# A nanobody against an HdeA/HdeB family protein from Asticcacaulis

The nanobody covered a largely helical surface of its target, an HdeA/HdeB family protein from Asticcacaulis, where a hydrophobic patch was bordered by polar and charged residues. All complex structures, and the binding effects inferred from them, were computed rather than measured.

Target sequence: MFGRLVMGMMLVAGAAQAQTAVPPAPVPQSSKQELEEFAKGCAAVYLMAADTAKGDDLSQAMVRGASTVDYYRQSTGLTAEQVNQAITDMRDRLTERLARNPQPSLKELRANCDAAFSRAGG

Starting nanobody: EVQLVESGGGLVQPGGSLRLSCAASDYTFSSYIMGWYRQAPGKGREFVAAIIPDGSTYYADSVKGRFTISRDNSKNTVYLQMNSLRAEDTAVYYCAAFRTGGTVKFYWGQGTQVTVSS

This is the structural model for those sequences.
Amino acid sequence: MFGRLVMGMMLVAGAAQAQTAVPPAPVPQSSKQELEEFAKGCAAVYLMAADTAKGDDLSQAMVRGASTVDYYRQSTGLTAEQVNQAITDMRDRLTERLARNPQPSLKELRANCDAAFSRAGG
Amino acid sequence: EVQLVESGGGLVQPGGSLRLSCAASDYTFSSYIMGWYRQAPGKGREFVAAIIPDGSTYYADSVKGRFTISRDNSKNTVYLQMNSLRAEDTAVYYCAAFRTGGTVKFYWGQGTQVTVSS
């Protein structure tokens, strides 16, 4: 699901994202590697959101997080342990970034990921 | 590493019931969020249900009122009770486990087939 949702749209902001660990939303015709980096970032964002979410918001975070992790695993061919480590590293970098600079917030970063799901529906 | 093994799938008539089980190999099972997902032929995986460590449960709209997720931490097992089954419930059902604290842990089972057909 996530792979079809993401492939059409990815925005490139790589220099800024090197410090924050979350890549920009995809643009049309993004490379496989760019889609994988966006998926890794969004997997971390959704899993962080799931730590504090309740009710339907938790359900959505879990659905989109799991779909994103599955896309990343299938696209990269990594083992479960390699995927888990990559997402852990991304989550830790994002946590550090939010502590230094709370903008954009986790909610704003998640909205960027959610937009990729909406665009794939068209 | 967590290994998840699903069981309980099979062929059932519309309106019937099945109970799926997912046994986990990890003694820290109680700290995991456990979920069920399904995949029909030619479609992506779809969320079905989840249960978090505090016992709270969540369901896809398509299964609310018909499916119940539960867990037995003493047996490292999560269950999906499926009632009032319909043809559109036909899919491979996957158990998933994940934990967000410390090192992120995310694992899938190999799946169990559920077929709802006359």

Numbering is sequential along each chain, with no antibody scheme. Each step made one or more replacements in the current lead, the best binder up to that point.

## CDR3 and the hydrophobic patch

In step 1, F98Y with V104F was predicted to be equivalent to the starting design. In CDR3, Phe98 had rested on target Leu47 and Met62, which tyrosine only grazed. Phe104 kept valine's contacts with target Leu47 and Ile87 and its backbone hydrogen bond to Thr88, suggesting room for a ring. Neither replacement was kept.

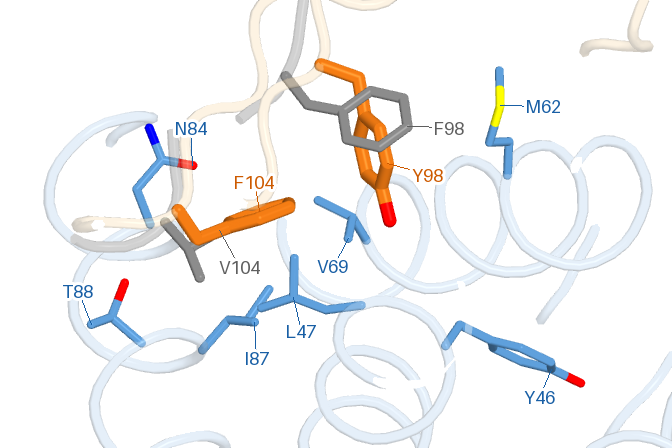
V104F and F98Y near target Leu47, Met62 and Ile87, with old side chains gray, new ones orange and target residues blue. Each close-up shows one of several predicted models, with close polar atoms joined by dashes; the text follows the consensus of the predictions, so the two can differ.

In step 2, F98I with G101N seemed not to matter for predicted binding, and the lead stood. Binder Ile98 held target Met62 but lost Leu47, while Asn101 gave up glycine's marginal contact with target Arg91. Position 98 apparently did not require an aromatic ring.

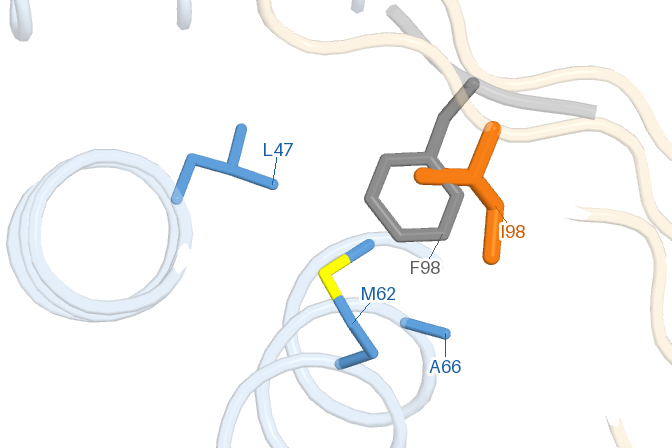
F98I beside target Leu47, Met62 and Ala66.

In step 3, the modelled grip of the V104I variant neither tightened nor loosened. The extra carbon preserved contact with target Leu47 and Ile87 and the backbone bond to Thr88, while exchanging packing against Thr88 for Arg91. Valine was retained.

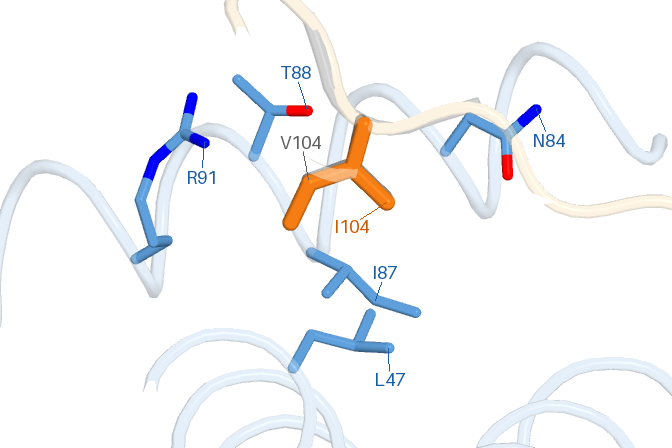
V104I among target Leu47, Ile87, Thr88 and Arg91.

In step 4, given A50G and F106W, predicted binding stayed level. Glycine in CDR2 removed a contact with target Met62. In CDR3, Trp106 covered target Ala66 and Val69 as phenylalanine had, added Gly65 and kept the backbone hydrogen bond to Asn84. The pair was set aside.

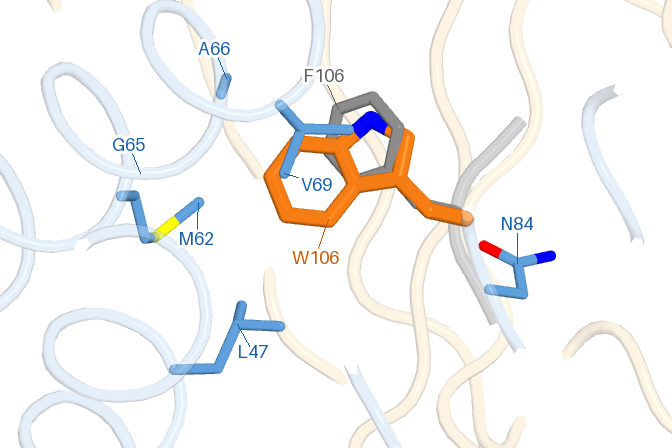
F106W with target Gly65, Ala66, Val69 and Asn84.

In step 5, F98M was computed to bind about as well as the current lead and was not adopted. Methionine kept target Leu47 and lost Met62, the reverse of isoleucine, suggesting that a sizeable hydrophobic side chain could serve by reaching either one.

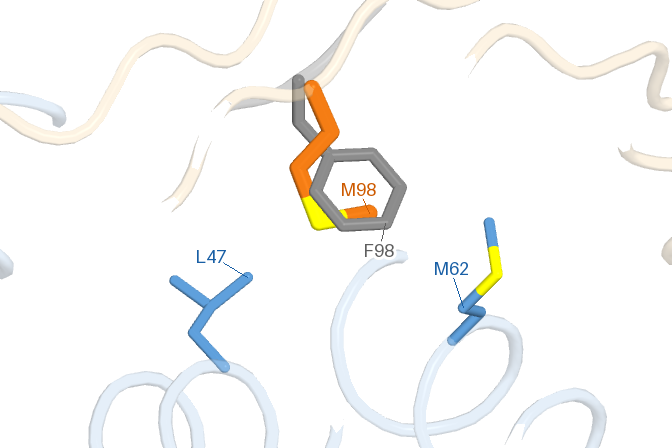
F98M beside target Leu47 and Met62.

In step 6, T100I, T103D and Y107L together seemed to hurt predicted binding severely and were discarded. The variant could not be placed reliably. Binder Thr100 and Tyr107 had hydrogen-bonded to target Asp51 and Glu81, respectively, which aliphatic side chains cannot do, whereas binder Thr103 had made only slight contact. The loss could not be assigned to any one replacement.

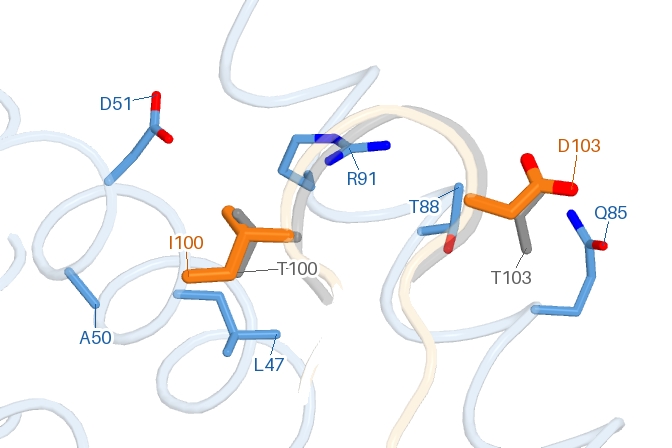
T100I and T103D with target Leu47, Asp51, Gln85, Thr88 and Arg91.

In step 7, the predicted grip of the variant carrying G102A and V104W loosened, so neither was kept. Binder Trp104 still met target Leu47 and Ile87 but lost the backbone bond to Thr88. Binder positions 100 and 102 lost their backbone bonds to target Arg91, although Gly101 gained one. Added bulk at either replaced site may have displaced the loop.

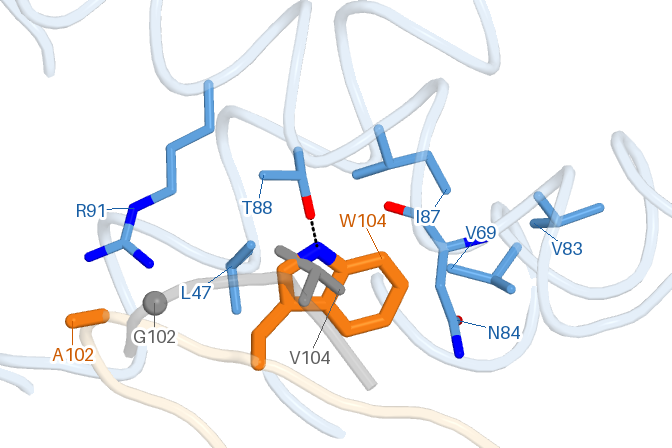
V104W and G102A near target Leu47, Ile87, Thr88 and Arg91.

In step 8, with V104K, computed binding dropped sharply, and valine stayed. No dependable binding geometry emerged. Valine had nestled against target Leu47 and Ile87, so lysine probably brought a charge into a site too nonpolar to accommodate it.

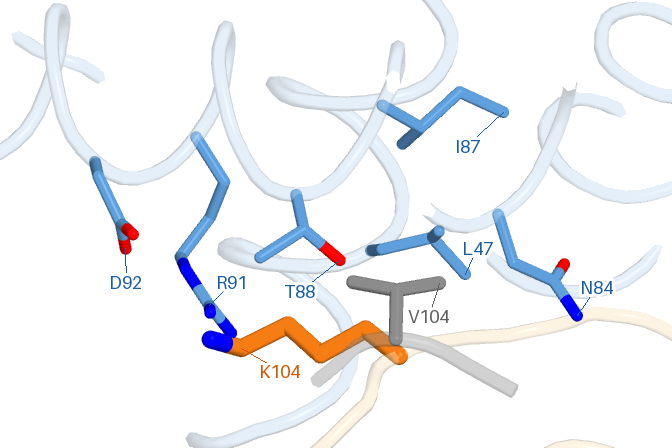
V104K laid onto the earlier design's pose, near target Leu47, Ile87 and Thr88.

In step 9, F106H was predicted to be weaker than the current lead and was rejected. Its placement was uncertain. Phenylalanine and tryptophan had both covered target Ala66 and Val69, a nonpolar surface that the smaller, more polar histidine presumably suited less well.

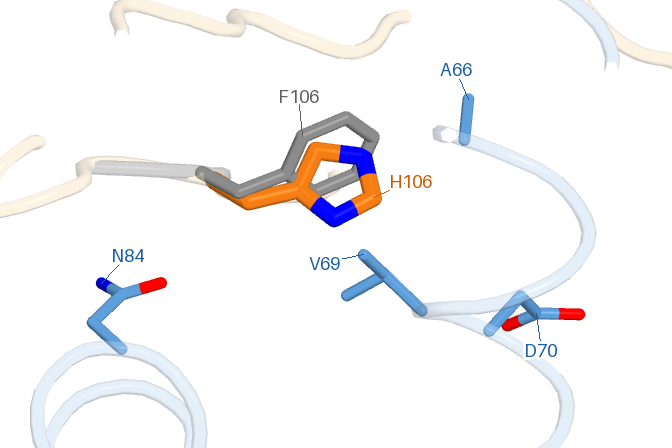
F106H with target Ala66, Val69, Asp70 and Asn84.

## The CDR loops around target Leu47 and Asp51

In step 10, I33R with K105R appeared to make no difference to modelled binding. In CDR1, Arg33 traded isoleucine's packing against target Met62 for a salt bridge to Asp51 and a hydrogen bond to the target's Ala50 backbone, perhaps an even exchange. Binder Arg105, like lysine, only brushed target Asn84. The lead was unchanged.

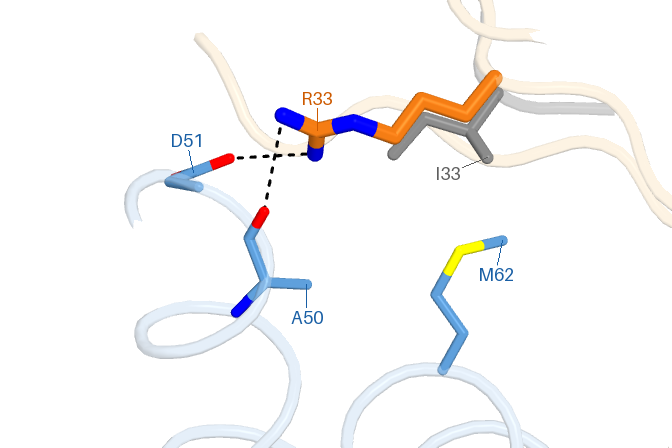
I33R beside target Ala50, Asp51 and Met62.

In step 11, the expected grip of the V104G variant loosened greatly, and it was discarded. No reliable complex was obtained. Glycine removed the side chain that had lain against target Leu47, Ile87 and Thr88, and its flexibility may also have unsettled the backbone bond to Thr88.

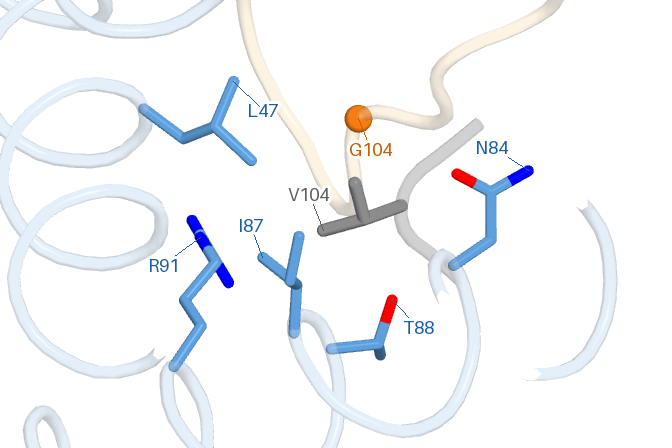
V104G among target Leu47, Ile87 and Thr88.

In step 12, given I52N, F98D and T100A, predicted binding fell steeply, and none was retained. The new contacts could not be established. In the lead, binder Ile52 had touched target Leu58, Phe98 had covered target Leu47 and Met62, and Thr100 had bonded to target Asp51. Polar groups at hydrophobic sites and the missing hydroxyl could all have contributed.

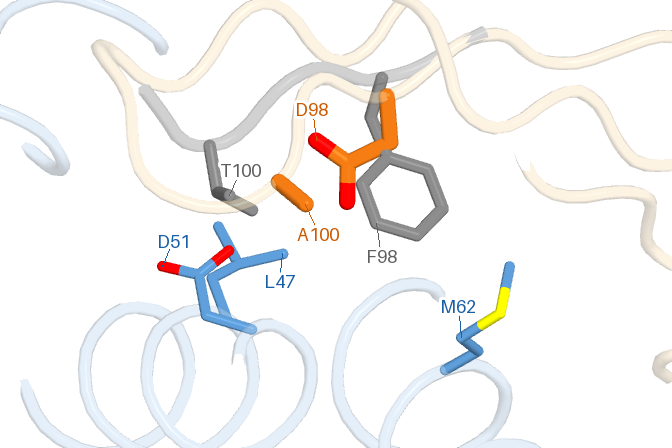
T100A and F98D laid onto the earlier design's pose, near target Leu47, Asp51 and Met62.

In step 13, the combination of F98V, T100H and Y107W was modelled as weaker than the current lead and was dropped. It lacked a trustworthy pose, so the cause remained unresolved. The former contacts with target Leu47, Met62, Asp51 and Glu81 were all potentially affected.

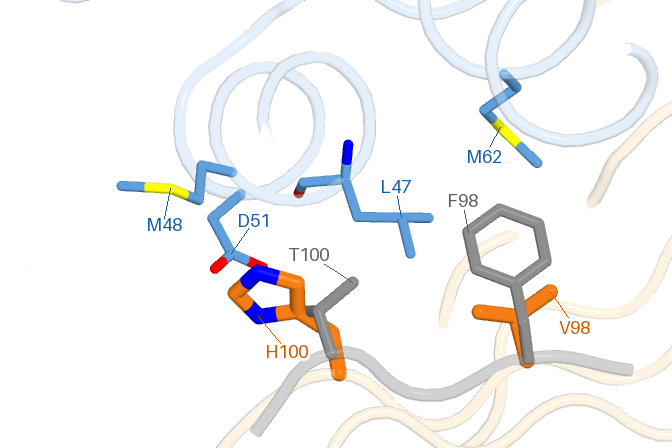
T100H and F98V laid onto the earlier design's pose, near target Leu47, Asp51 and Met62.

## CDR2, CDR3 and the acidic edge

In step 14, Y58F with G102D seemed neutral for predicted binding and was not carried forward. The ring at binder position 58 moved from target Gly55 and Leu58 to Ser59. Binder Asp102 kept the backbone bond to target Arg91, so that bond did not require glycine.

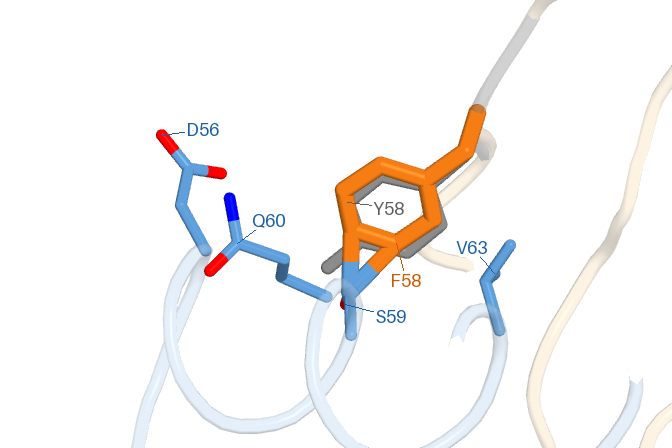
Y58F, with the old binder laid onto the new pose, near target Asp56, Ser59, Gln60 and Val63.

In step 15, the computed grip of the Y58M variant was essentially unchanged, and tyrosine stayed. Methionine lay against target Leu58, Ser59 and Met62 and no longer met Gly55. Rearranging uncharged contacts here apparently offered little.

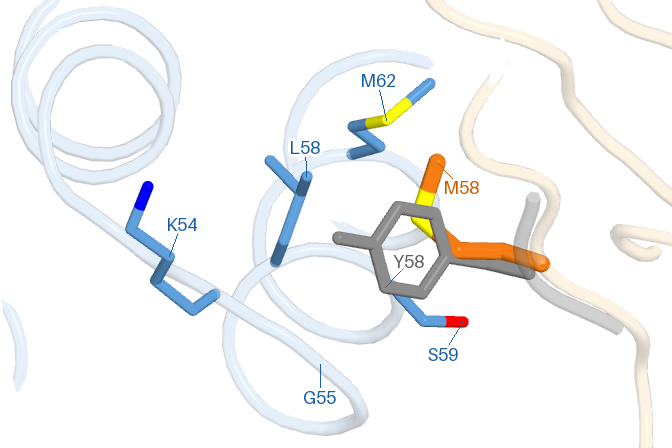
Y58M beside target Gly55, Leu58, Ser59 and Met62.

In step 16, given Y58R and T100R, predicted binding rose, and this variant became the current lead. Unlike tyrosine, binder Arg58 formed a salt bridge with target Asp56 and a hydrogen bond to the Gly55 backbone. Binder Arg100 replaced threonine's hydrogen bond to target Asp51 with a salt bridge, while its backbone bond to target Arg91 passed to binder Gly101. Complementing the acidic edge probably explained the gain, although neither arginine was tested alone.

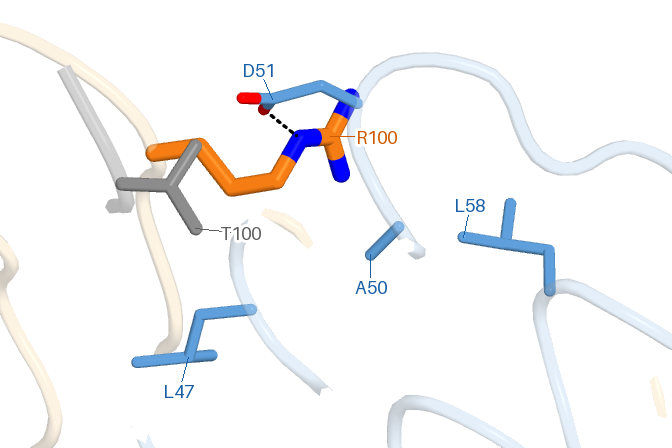
T100R with target Leu47, Ala50, Asp51 and Leu58.

## The patch from target Leu47 to Asp70

In step 17, F98A was predicted to be weaker than the new lead and was rejected. Phenylalanine had leaned on target Leu47, whereas alanine scarcely reached Met62. Binder Arg100 also lost its salt bridge to target Asp51, and Gly101 its bond to target Arg91, suggesting that bulk at position 98 helped to position the loop.

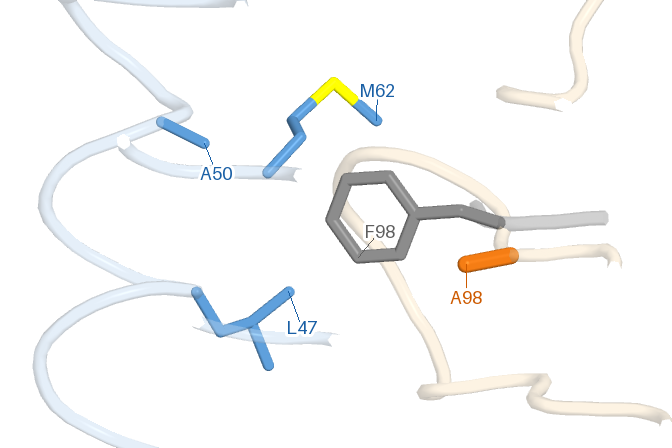
F98A near target Leu47, Ala50 and Met62.

In step 18, F98L, V104I and F106Y together seemed to help predicted binding greatly, and all were carried forward. Binder Leu98 extended its position's reach from target Leu47 to Ala66 and Val69, and Ile104 added target Ile87. Binder Tyr106 moved from target Ala66 to Val69 and Asp70, hydrogen-bonding to the latter as phenylalanine could not. The pose shifted, and framework Tyr37 gained hydrogen bonds to target Ser67. V104I alone had been neutral in the starting design, and no single replacement could be credited here.

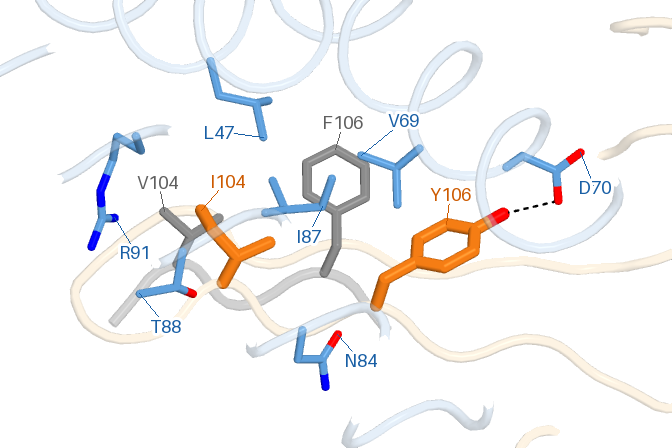
V104I and F106Y with target Leu47, Val69, Asp70, Ile87 and Thr88.

In step 19, the modelled grip of the I33M variant tightened, making it the current lead. Isoleucine had contacted only target Met62, whereas the longer, unbranched methionine also reached Val63 and Ala66. Binder Arg58 gained a hydrogen bond to the backbone of target Asp56. These gains apparently outweighed the packing lost between the framework and target Asp70, and between binder Ala50 and target Val63.

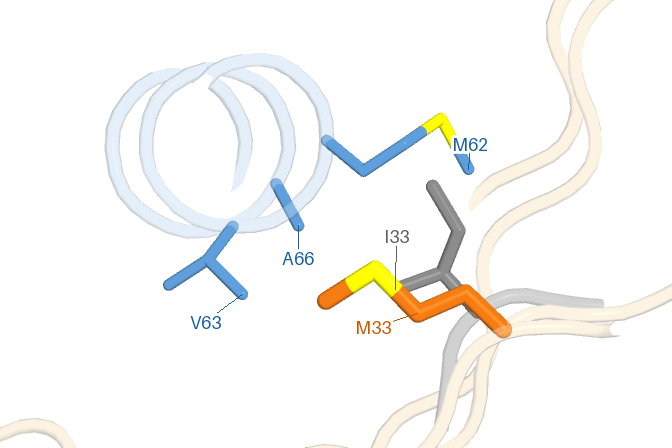
I33M beside target Met62, Val63 and Ala66.

## The interface as a whole

The best design carried I33M, Y58R, F98L, T100R, V104I and F106Y. It was predicted to bind far better than the starting nanobody, with a confidently modelled interface.

Final nanobody: EVQLVESGGGLVQPGGSLRLSCAASDYTFSSYMMGWYRQAPGKGREFVAAIIPDGSTRYADSVKGRFTISRDNSKNTVYLQMNSLRAEDTAVYYCAALRRGGTIKYYWGQGTQVTVSS

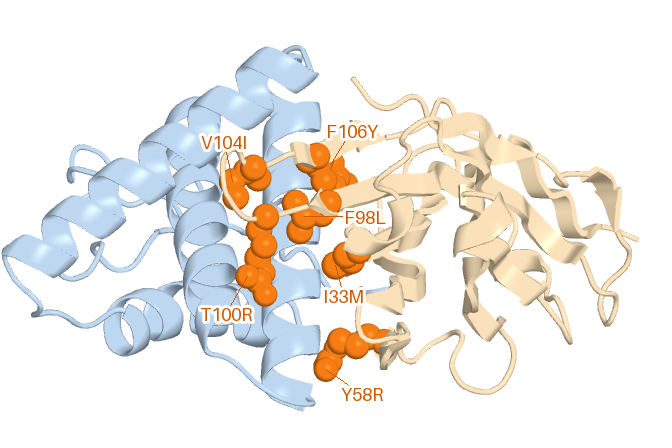
The whole final complex, with the target pale blue, the binder pale orange and side chains that differ from the start as orange spheres.

The predictions favored hydrophobic side chains over the target's central patch: methionine at binder position 33 against target Met62, Val63 and Ala66, leucine at 98 against target Leu47 and Ala66, and isoleucine at 104 against target Leu47 and Ile87. Binder position 106 suited a large aromatic ring, with tyrosine also bonding to target Asp70. At the edge, they favored arginines at binder positions 58 and 100, paired with target Asp56 and Asp51. CDR3 backbone bonds to target Asn84, Thr88 and Arg91 appeared to anchor the loop.

The predictions argued most directly against lysine or glycine at binder position 104, alanine at 98 and histidine at 106. Less certainly, because they came in combinations, they disfavored tryptophan at 104, aspartate at 98 and nonpolar side chains at 100 that could not pair with target Asp51.